Antibody variants against the anticodon-binding domain of FDXACB1

The surface this antibody was modelled to cover consists of an exposed loop, the start of the helix that follows it, a few neighbouring strands and a tyrosine near the end of the chain. It belongs to human ferredoxin-fold anticodon-binding domain-containing protein 1 (FDXACB1). Every structure and every verdict on binding here came from prediction, not measurement.

The target sequence: LYPPCYVHDVSFWIDQKKGFDELEFHTVARAVSQDTIISIQFLSRFQHPKTQQVSLCYRLTYQTCDKALTQQQVASMQSQFRKEIQQHLYVIPR

The starting Fv, with its heavy-chain and light-chain variable domains: VH: QVQLVQSGAEVKKPGATVKISCKVSGYTFDDYYMHWVQQAPGKGLEWMGRVDPEDGDTKYDPKFQGRVTITADTSTDTAYMELSSLRSEDTAVYYCARDYYPDITKMSYFDYWGQGTLVTVSS VL: DIVMTQSPDSLAVSLGERATINCKSSQSVLYDPDNKNYLAWYQQKPGQPPKLLIYYASTRESGVPDRFSGSGSGTDFTLTISSLQAEDVAVYYCQQYYSHPTFGQGTKLEQL

Co-folded model of the target and the binder:
């Protein structure tokens, strides 16, 4: 029996001049989740046809080996992660 | 014609500070990051950091964090790199290098370089 | 940091022959949002700044001769000079820009 696995997507507008550092994105995810995020999968890129703004979407998988996660704990981590990427990576969460 | 023209060679003692200028012409200075790269004898190229001239935002390599300050003056189209607490191992050629992020998300390659500034730190 | 390792450290090639320089990154430099390898190659002659040759692993910069080509993906990359000219004697560097830039240690290319 394995602990529950939770999947949450995050999407955000990027600052095209500042750029989006994917390695730093992974670093922030590990730090905020204390390594509970075991998988980060790029899903899609969207460019708005009128504004030319670009958004990216990633899928995060939360799971631990040694403690059961609750949906509330994961939601808290996801919320904090959204705040941290806005502050660190020049993105605007959607 | 894109040009990056750096200030002249400098000789410094350990513990001193050096400030190198990089004056640009031939493009809109505010539109491109300005980077600084160190090349010590026998050590190859090492990235030091960059500035966004538009808003002054900076990012530094941890190796130089706390000792390097990179600035831009858009009224004179000039970038500066200041390195403090100089040591003999800081003896190197220092380059300014331009990038542009035409793609959506990343630091770019360096398409134009200054001529380099030799800084010699000797006791 | 992403460590860039070049091989060989030095290489001697006869005029008109093929030169091959390898570069390996400690982790992938394939950037998922645009599916491009964020790798560049530079040429540096004595007393000169580096000159950009290749970006996105395989795209030649304007004005760079056709004999220069780049290939590879992910972590393993190659710069090839199909027919060495005398003016190609230089030090060559690879550089990743997937994150903050790091450079390979350089490969010195000499005329045999």
């Amino acid at each position: 029996l394995y602990p529950p696995c939770y999947v949450h997507d995050v999407s955000f507008w990027i600052d095209q001049k500042k750029g989006f550092d994917e390695l730093e994105f992974h670093t922030v995810a590990r730090a905020v989740s204390q390594d509970t995020i075991i998988s980060i999968q790029f899903l899609s890129r969207f460019q708005h046809p009128k504004t030319q703004q670009v958004s990216l979407c990633y899928r995060l998988t939360y799971q631990t080996c040694d403690k059961a996660l609750t949906q509330q704990q994961v939601a808290s981590m996801q919320s904090q992660f959204r705040k941290e990427i806005q502050q660190h990576l020049y993105v605007i969460p959607r | 014609q894109v040009q990056l023209v750096q200030s002249g060679a400098e000789v410094k003692k350990p513990g001193a500070t050096v400030k190198i200028s990089c004056k640009v012409s031939g493009y809109t200075f505010d539109d491109y990051y300005m980077h600084w790269v160190q090349q010590a004898p026998g050590k190859g190229l090492e990235w030091m950091g960059r500035v966004d001239p538009e808003d002054g935002d900076t990012k530094y390599d941890p190796k130089f964090q706390g000792r390097v300050t990179i600035t831009a003056d858009t009224s004179t189209d000039t970038a500066y790199m200041e390195l403090s607490s100089l040591r003999s191992e800081d003896t190197a050629v220092y380059y300014c290098a331009r990038d542009y992020y035409p793609d959506i998300t990343k630091m770019s390659y360096f398409d134009y370089w200054g001529q380099g500034t030799l800084v010699t730190v000797s006791s | 940091d992403i460590v860039m390792t070049q091989s060989p450290d030095s290489l001697a090639v006869s005029l008109g022959e093929r030169a091959t320089i390898n570069c390996k990154s400690s982790q992938s430099v394939l950037y998922d949002p645009d599916n491009k390898n964020y790798l560049a190659w530079y040429q540096q002659k004595p007393g000169q700044p580096p000159k950009l040759l290749i970006y996105y692993a395989s795209t030649r910069e304007s004005g760079v001769p056709d004999r220069f080509s780049g290939s590879g993906s992910g972590t393993d990359f190659t710069l090839t000079i199909s027919s060495l000219q005398a003016e190609d004697v230089a030090v060559y560097y690879c550089q990743q820009y997937y994150s903050h830039p790091t450079f390979g240690q350089g490969t010195k290319l000499e005329q045999l």

Numbering is sequential along each chain and follows no antibody scheme. A script chose the edits, and each variant was compared with the parent, meaning the best design up to that point. The starting design could not be placed reliably on the target.

The first variant carried heavy-chain K106N, in CDR-H3, and the modelled interaction got weaker. A long, positive side chain became a short, neutral amide. Neither design settled into a trustworthy position, so contacts could not explain the result. Lysine stayed.

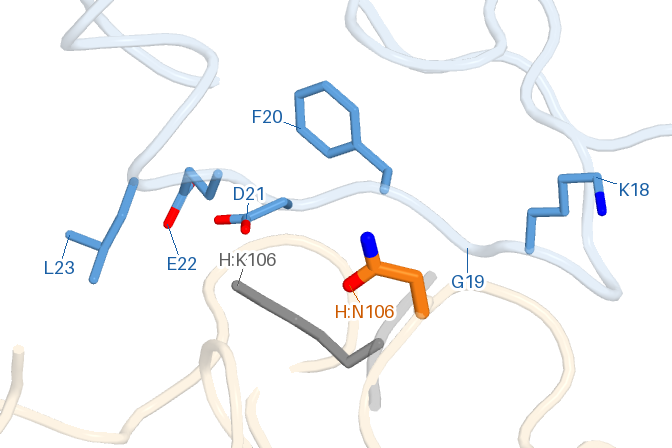
Heavy-chain K106N, with the old side chain in gray, the new one in orange and target residues Lys18 to Leu23 in blue. Each close-up shows one of several predicted models, with close polar atoms joined by dashes; a bond that most other predictions lack is treated as absent in the text.

Heavy-chain K106Y, at the same position, made the modelled interaction much stronger. The antibody now had a well-defined position, with the tyrosine lying against target Phe20 and Asp21. Asparagine had also removed the positive charge, so the benefit probably came from the broad aromatic ring. This variant became the parent.

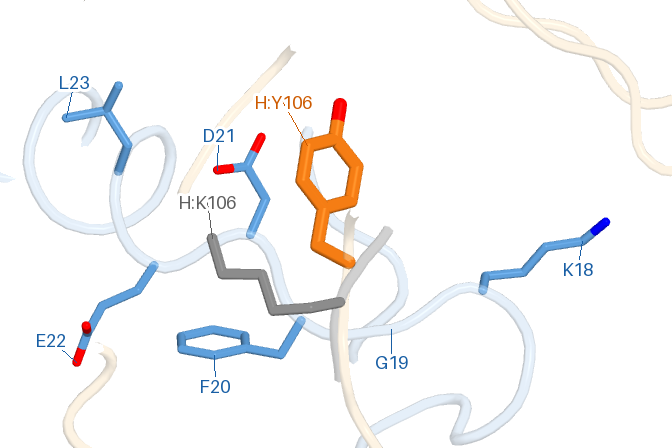
Heavy-chain K106Y beside target residues Lys18 to Leu23, including Phe20 and Asp21.

With heavy-chain T105Q and light-chain P33I together, the modelled interaction became much weaker. In CDR-H3, the glutamine only brushed target Gly19 and Phe20, much as threonine had, and no longer reached Lys18. In CDR-L1, isoleucine kept proline's contacts with target Phe42 and Leu56 and added Phe20. Further away, heavy-chain Asp52 lost its salt bridge to target Lys18, and heavy-chain Asp57 let go of target Lys18 and Tyr90, although heavy-chain Asp55 gained a bridge to target Lys17. The antibody may have shifted, but neither edit could be blamed alone. Both were dropped.

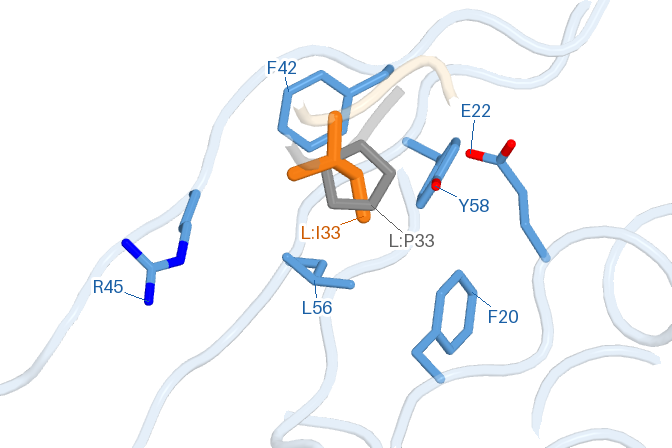
Light-chain P33I among target residues including Phe20, Phe42 and Leu56.

Heavy-chain E54S, in CDR-H2, left the modelled interaction essentially unchanged. The glutamate's salt bridge to target Lys17 became a hydrogen bond from serine, while hydrogen bonds from heavy-chain Asp57 to target Tyr90 and heavy-chain Asp103 to target Gln16 disappeared. A neutral polar partner for the lysine seemed sufficient here. The parent kept its glutamate.

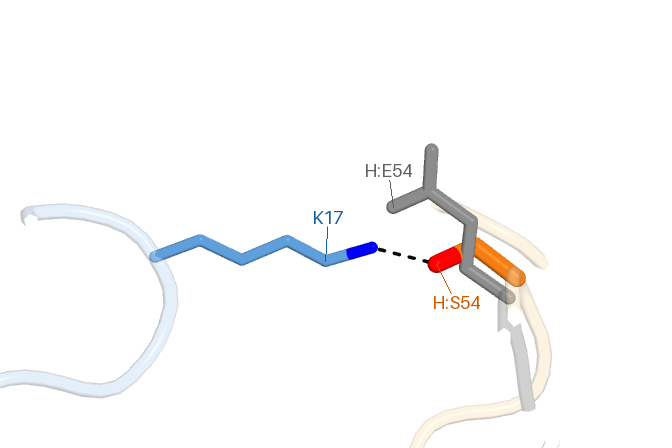
Heavy-chain E54S next to target Lys17.

Nearby, heavy-chain D52E weakened the modelled interaction sharply and was discarded. The aspartate had formed salt bridges with both target Lys17 and Lys18, whereas the glutamate variant had no dependable placement. The charge was the same, which suggested that the site could not accommodate an extra methylene group.

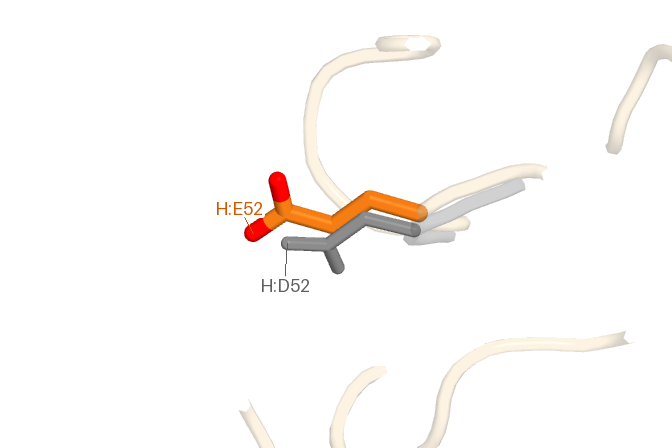
Heavy-chain D52E, with the old binder laid onto the new pose and no target residue near enough to draw.

The next variant paired heavy-chain T105S with light-chain S99G, and the modelled interaction got stronger. Heavy-chain Ser105 grazed target Lys18, Gly19 and Phe20 just as threonine had. In CDR-L3, serine had rested against target Leu23, which glycine hardly reached, and heavy-chain Asp103 lost its hydrogen bond to target Gln16. These contacts did not explain the gain or show which edit supplied it. Both were carried forward.

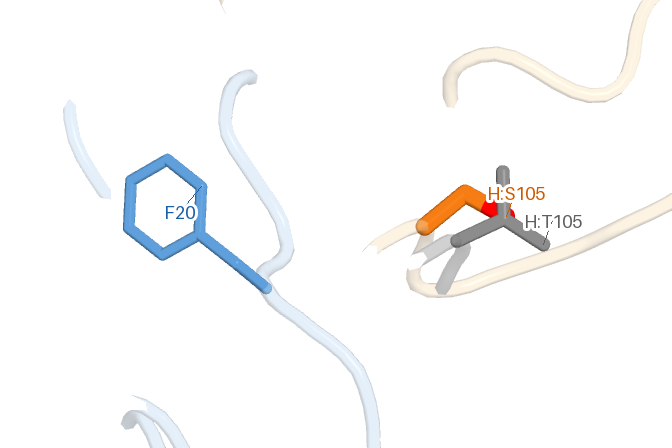
Heavy-chain T105S beside target Phe20.

Heavy-chain Y33D, in CDR-H1, gave a much weaker modelled interaction. The tyrosine had made a hydrogen bond to the backbone of target Lys17, and with aspartate the antibody's position became uncertain. Aspartate might look attractive near lysines, but it probably lacked the reach, bulk or donor hydroxyl needed here. Tyrosine was retained.

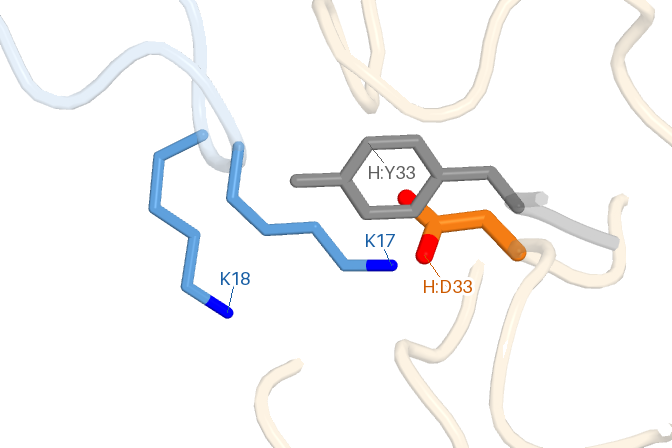
Heavy-chain Y33D with target Lys17 and Lys18.

After heavy-chain D52N, the modelled interaction was far weaker than the parent's. Asparagine is about the size of aspartate but cannot form its salt bridges to target Lys17 and Lys18, and no reliable arrangement emerged. Taken with D52E, this implied that the position needed both a negative charge and a short side chain, and the aspartate stayed.

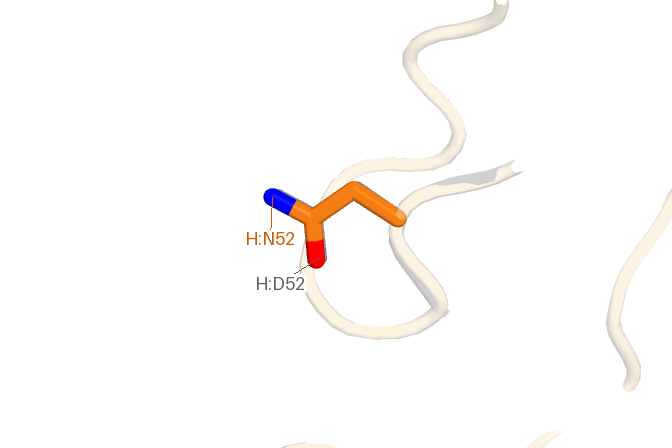
Heavy-chain D52N, with the old binder superimposed on the new pose and no target residue within drawing range.

Light-chain D34F, in CDR-L1, made the modelled interaction much weaker and was not kept. The aspartate had only skimmed target Arg45, yet the phenylalanine variant could not be placed with confidence. Lost attraction to the arginine or crowding by the ring might have contributed, but so faint a contact did not account for so large an effect.

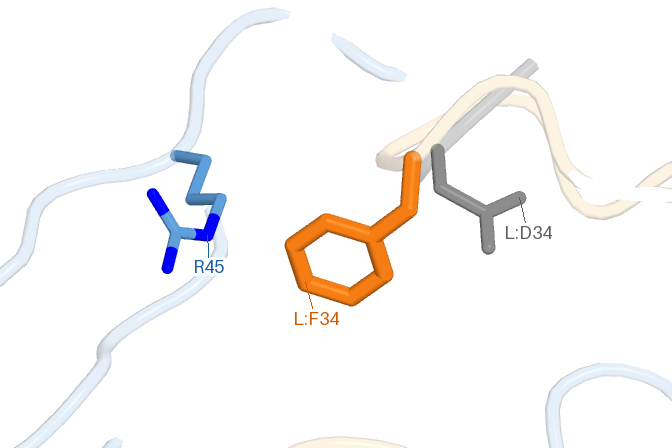
Light-chain D34F near target Arg45.

Back in CDR-H3, heavy-chain M107W strengthened the modelled interaction. Methionine had made no consistent contact, while tryptophan, whose ring carries an NH donor, formed a hydrogen bond to target Asp21. The neighbouring heavy-chain Tyr106 gained packing against target Gly19 and Phe20 and a backbone-to-backbone hydrogen bond with Phe20. This apparently outweighed the loss of the bonds from heavy-chain Tyr33 and Asp52 to target Lys17. The variant became the parent.

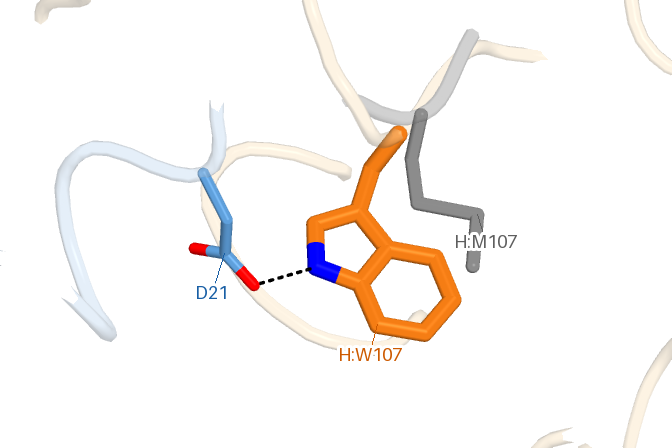
Heavy-chain M107W beside target Asp21.

Light-chain L30N and G99Y came together, and the modelled interaction got weaker. At position 30 in CDR-L1, both side chains made only glancing contact with target Glu22. At position 99, where glycine had just grazed target Leu23, tyrosine lay against Asp21, Leu23 and Glu24 and hydrogen-bonded to Glu24. Heavy-chain Asp30, Tyr33 and Asp52 also gained bonds to target Lys17, while heavy-chain Asp57 lost target Tyr90 and light-chain Ile2 lost target Leu23. The added contacts did not translate into a better prediction, and the cause remained unclear. Neither edit was kept.

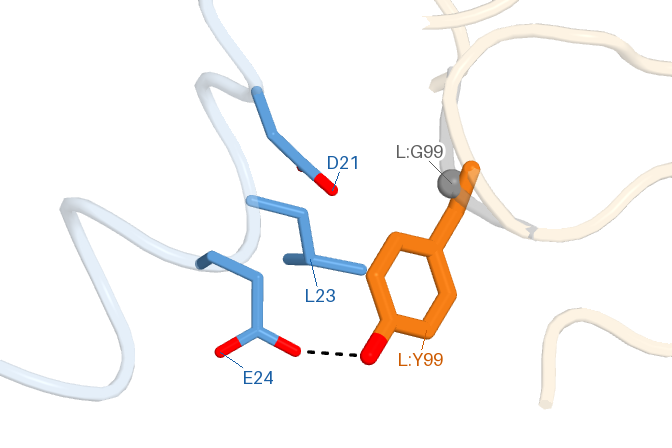
Light-chain G99Y with target Asp21, Leu23 and Glu24.

Combining heavy-chain S108R with light-chain D32H produced a stronger modelled interaction. The CDR-H3 serine had no lasting contact, but the longer arginine hydrogen-bonded to the backbone of target Lys17 and Lys18. In CDR-L1, aspartate had held a negative charge close to target Glu22. Histidine replaced that likely repulsion with a hydrogen bond, keeping the backbone bond to Glu22 and the packing against Glu22 and Phe42. Heavy-chain Ile104 also came to rest on target Leu56. Either edit could plausibly have helped, and both entered the parent.

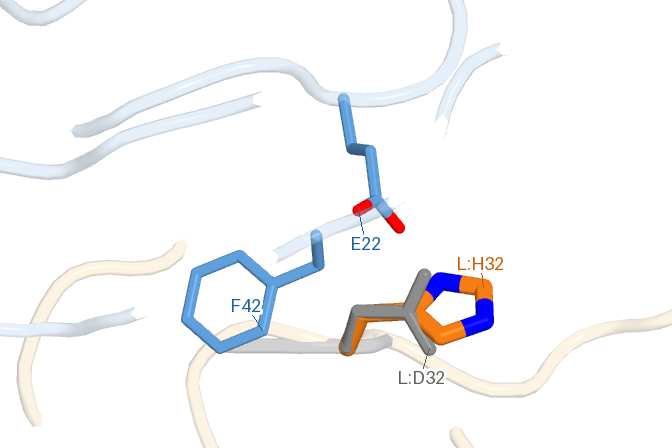
Light-chain D32H alongside target Glu22 and Phe42.

With heavy-chain W107T, the modelled interaction became weaker. Threonine made no stable contact, so the hydrogen bond to target Asp21 was gone. Heavy-chain Asp103 lost its salt bridge to target Arg45, heavy-chain Ile104 lost its backbone bond with target Phe20, and heavy-chain Tyr33 traded a hydrogen bond to the backbone of target Lys18 for packing. Tryptophan may have supported the shape of CDR-H3 as well as reaching the aspartate, and it stayed.

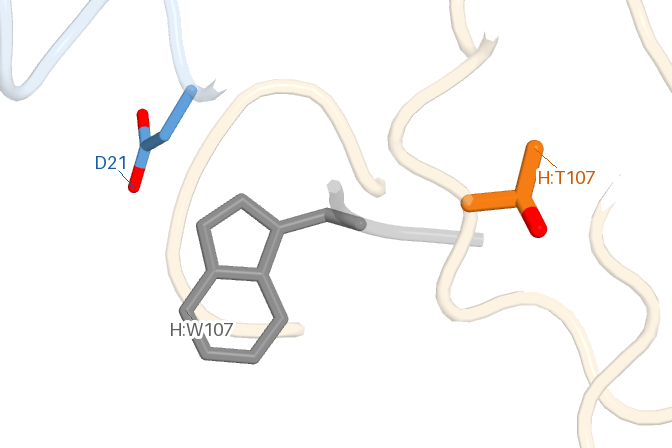
Heavy-chain W107T next to target Asp21.

Light-chain H32I left the modelled interaction much weaker and was dropped. Isoleucine preserved the backbone bond to target Glu22 and the packing against Glu22 and Phe42, but could not make histidine's side-chain hydrogen bond. Light-chain Tyr31 and Pro33 both lost their packing against target Phe20, and heavy-chain Ile104 came away from target Leu56, although heavy-chain Tyr33 gained packing against target Lys18. A branched, nonpolar residue seemed to suit neither the glutamate nor the fit of the surrounding loop.

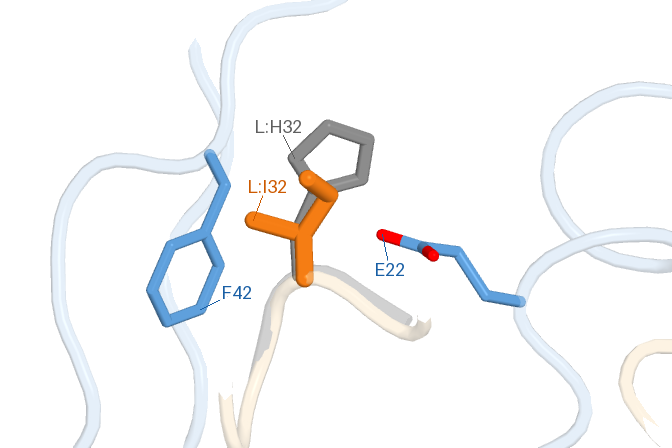
Light-chain H32I with target Glu22 and Phe42.

The best design overall carried heavy-chain T105S, K106Y, M107W and S108R, with light-chain D32H and S99G. Its modelled interaction was much stronger than that of the starting design, and its interface was predicted with confidence.

Its sequence: VH: QVQLVQSGAEVKKPGATVKISCKVSGYTFDDYYMHWVQQAPGKGLEWMGRVDPEDGDTKYDPKFQGRVTITADTSTDTAYMELSSLRSEDTAVYYCARDYYPDISYWRYFDYWGQGTLVTVSS VL: DIVMTQSPDSLAVSLGERATINCKSSQSVLYHPDNKNYLAWYQQKPGQPPKLLIYYASTRESGVPDRFSGSGSGTDFTLTISSLQAEDVAVYYCQQYYGHPTFGQGTKLEQL

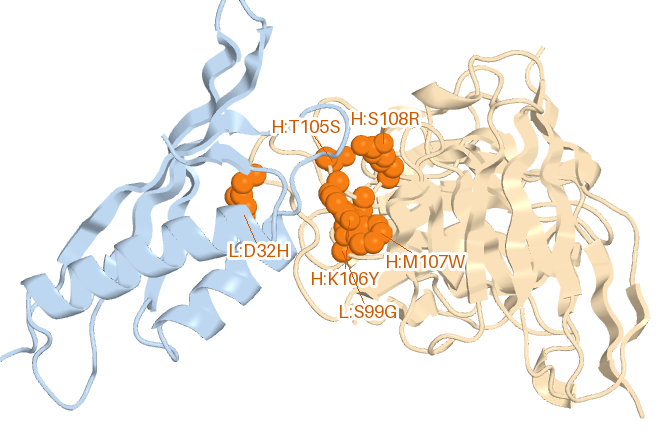
The whole final complex, with the target in pale blue, the binder in pale orange and side chains that differ from the start as orange spheres.

The predictions favored a binder that followed the target loop from Gln16 to Asp21 with CDR-H3. That meant an aromatic ring at heavy-chain 106 against target Gly19, Phe20, Asp21 and Tyr90, and a large hydrogen-bond donor at heavy-chain 107 for target Asp21. In the best design, heavy-chain Arg108 and Tyr33 bonded to the loop's backbone, and heavy-chain Ile104 covered target Ile14, Arg45, Val54 and Leu56. Target Lys17 and Lys18 were met by an acidic CDR-H2, where heavy-chain 52 strongly preferred aspartate and heavy-chain 54 tolerated serine.

On the light-chain side, the predictions favored Tyr31, His32 and Pro33 over target Phe20, Glu22 and Phe42, with a polar, non-acidic partner for that glutamate at light-chain 32. Small residues did best at heavy-chain 105 and light-chain 99, though these were only tested in paired edits. The models argued against lengthening or neutralizing heavy-chain Asp52, putting aspartate at heavy-chain 33, shrinking heavy-chain Trp107, and placing a bulky hydrophobic side chain at light-chain 32 or 34.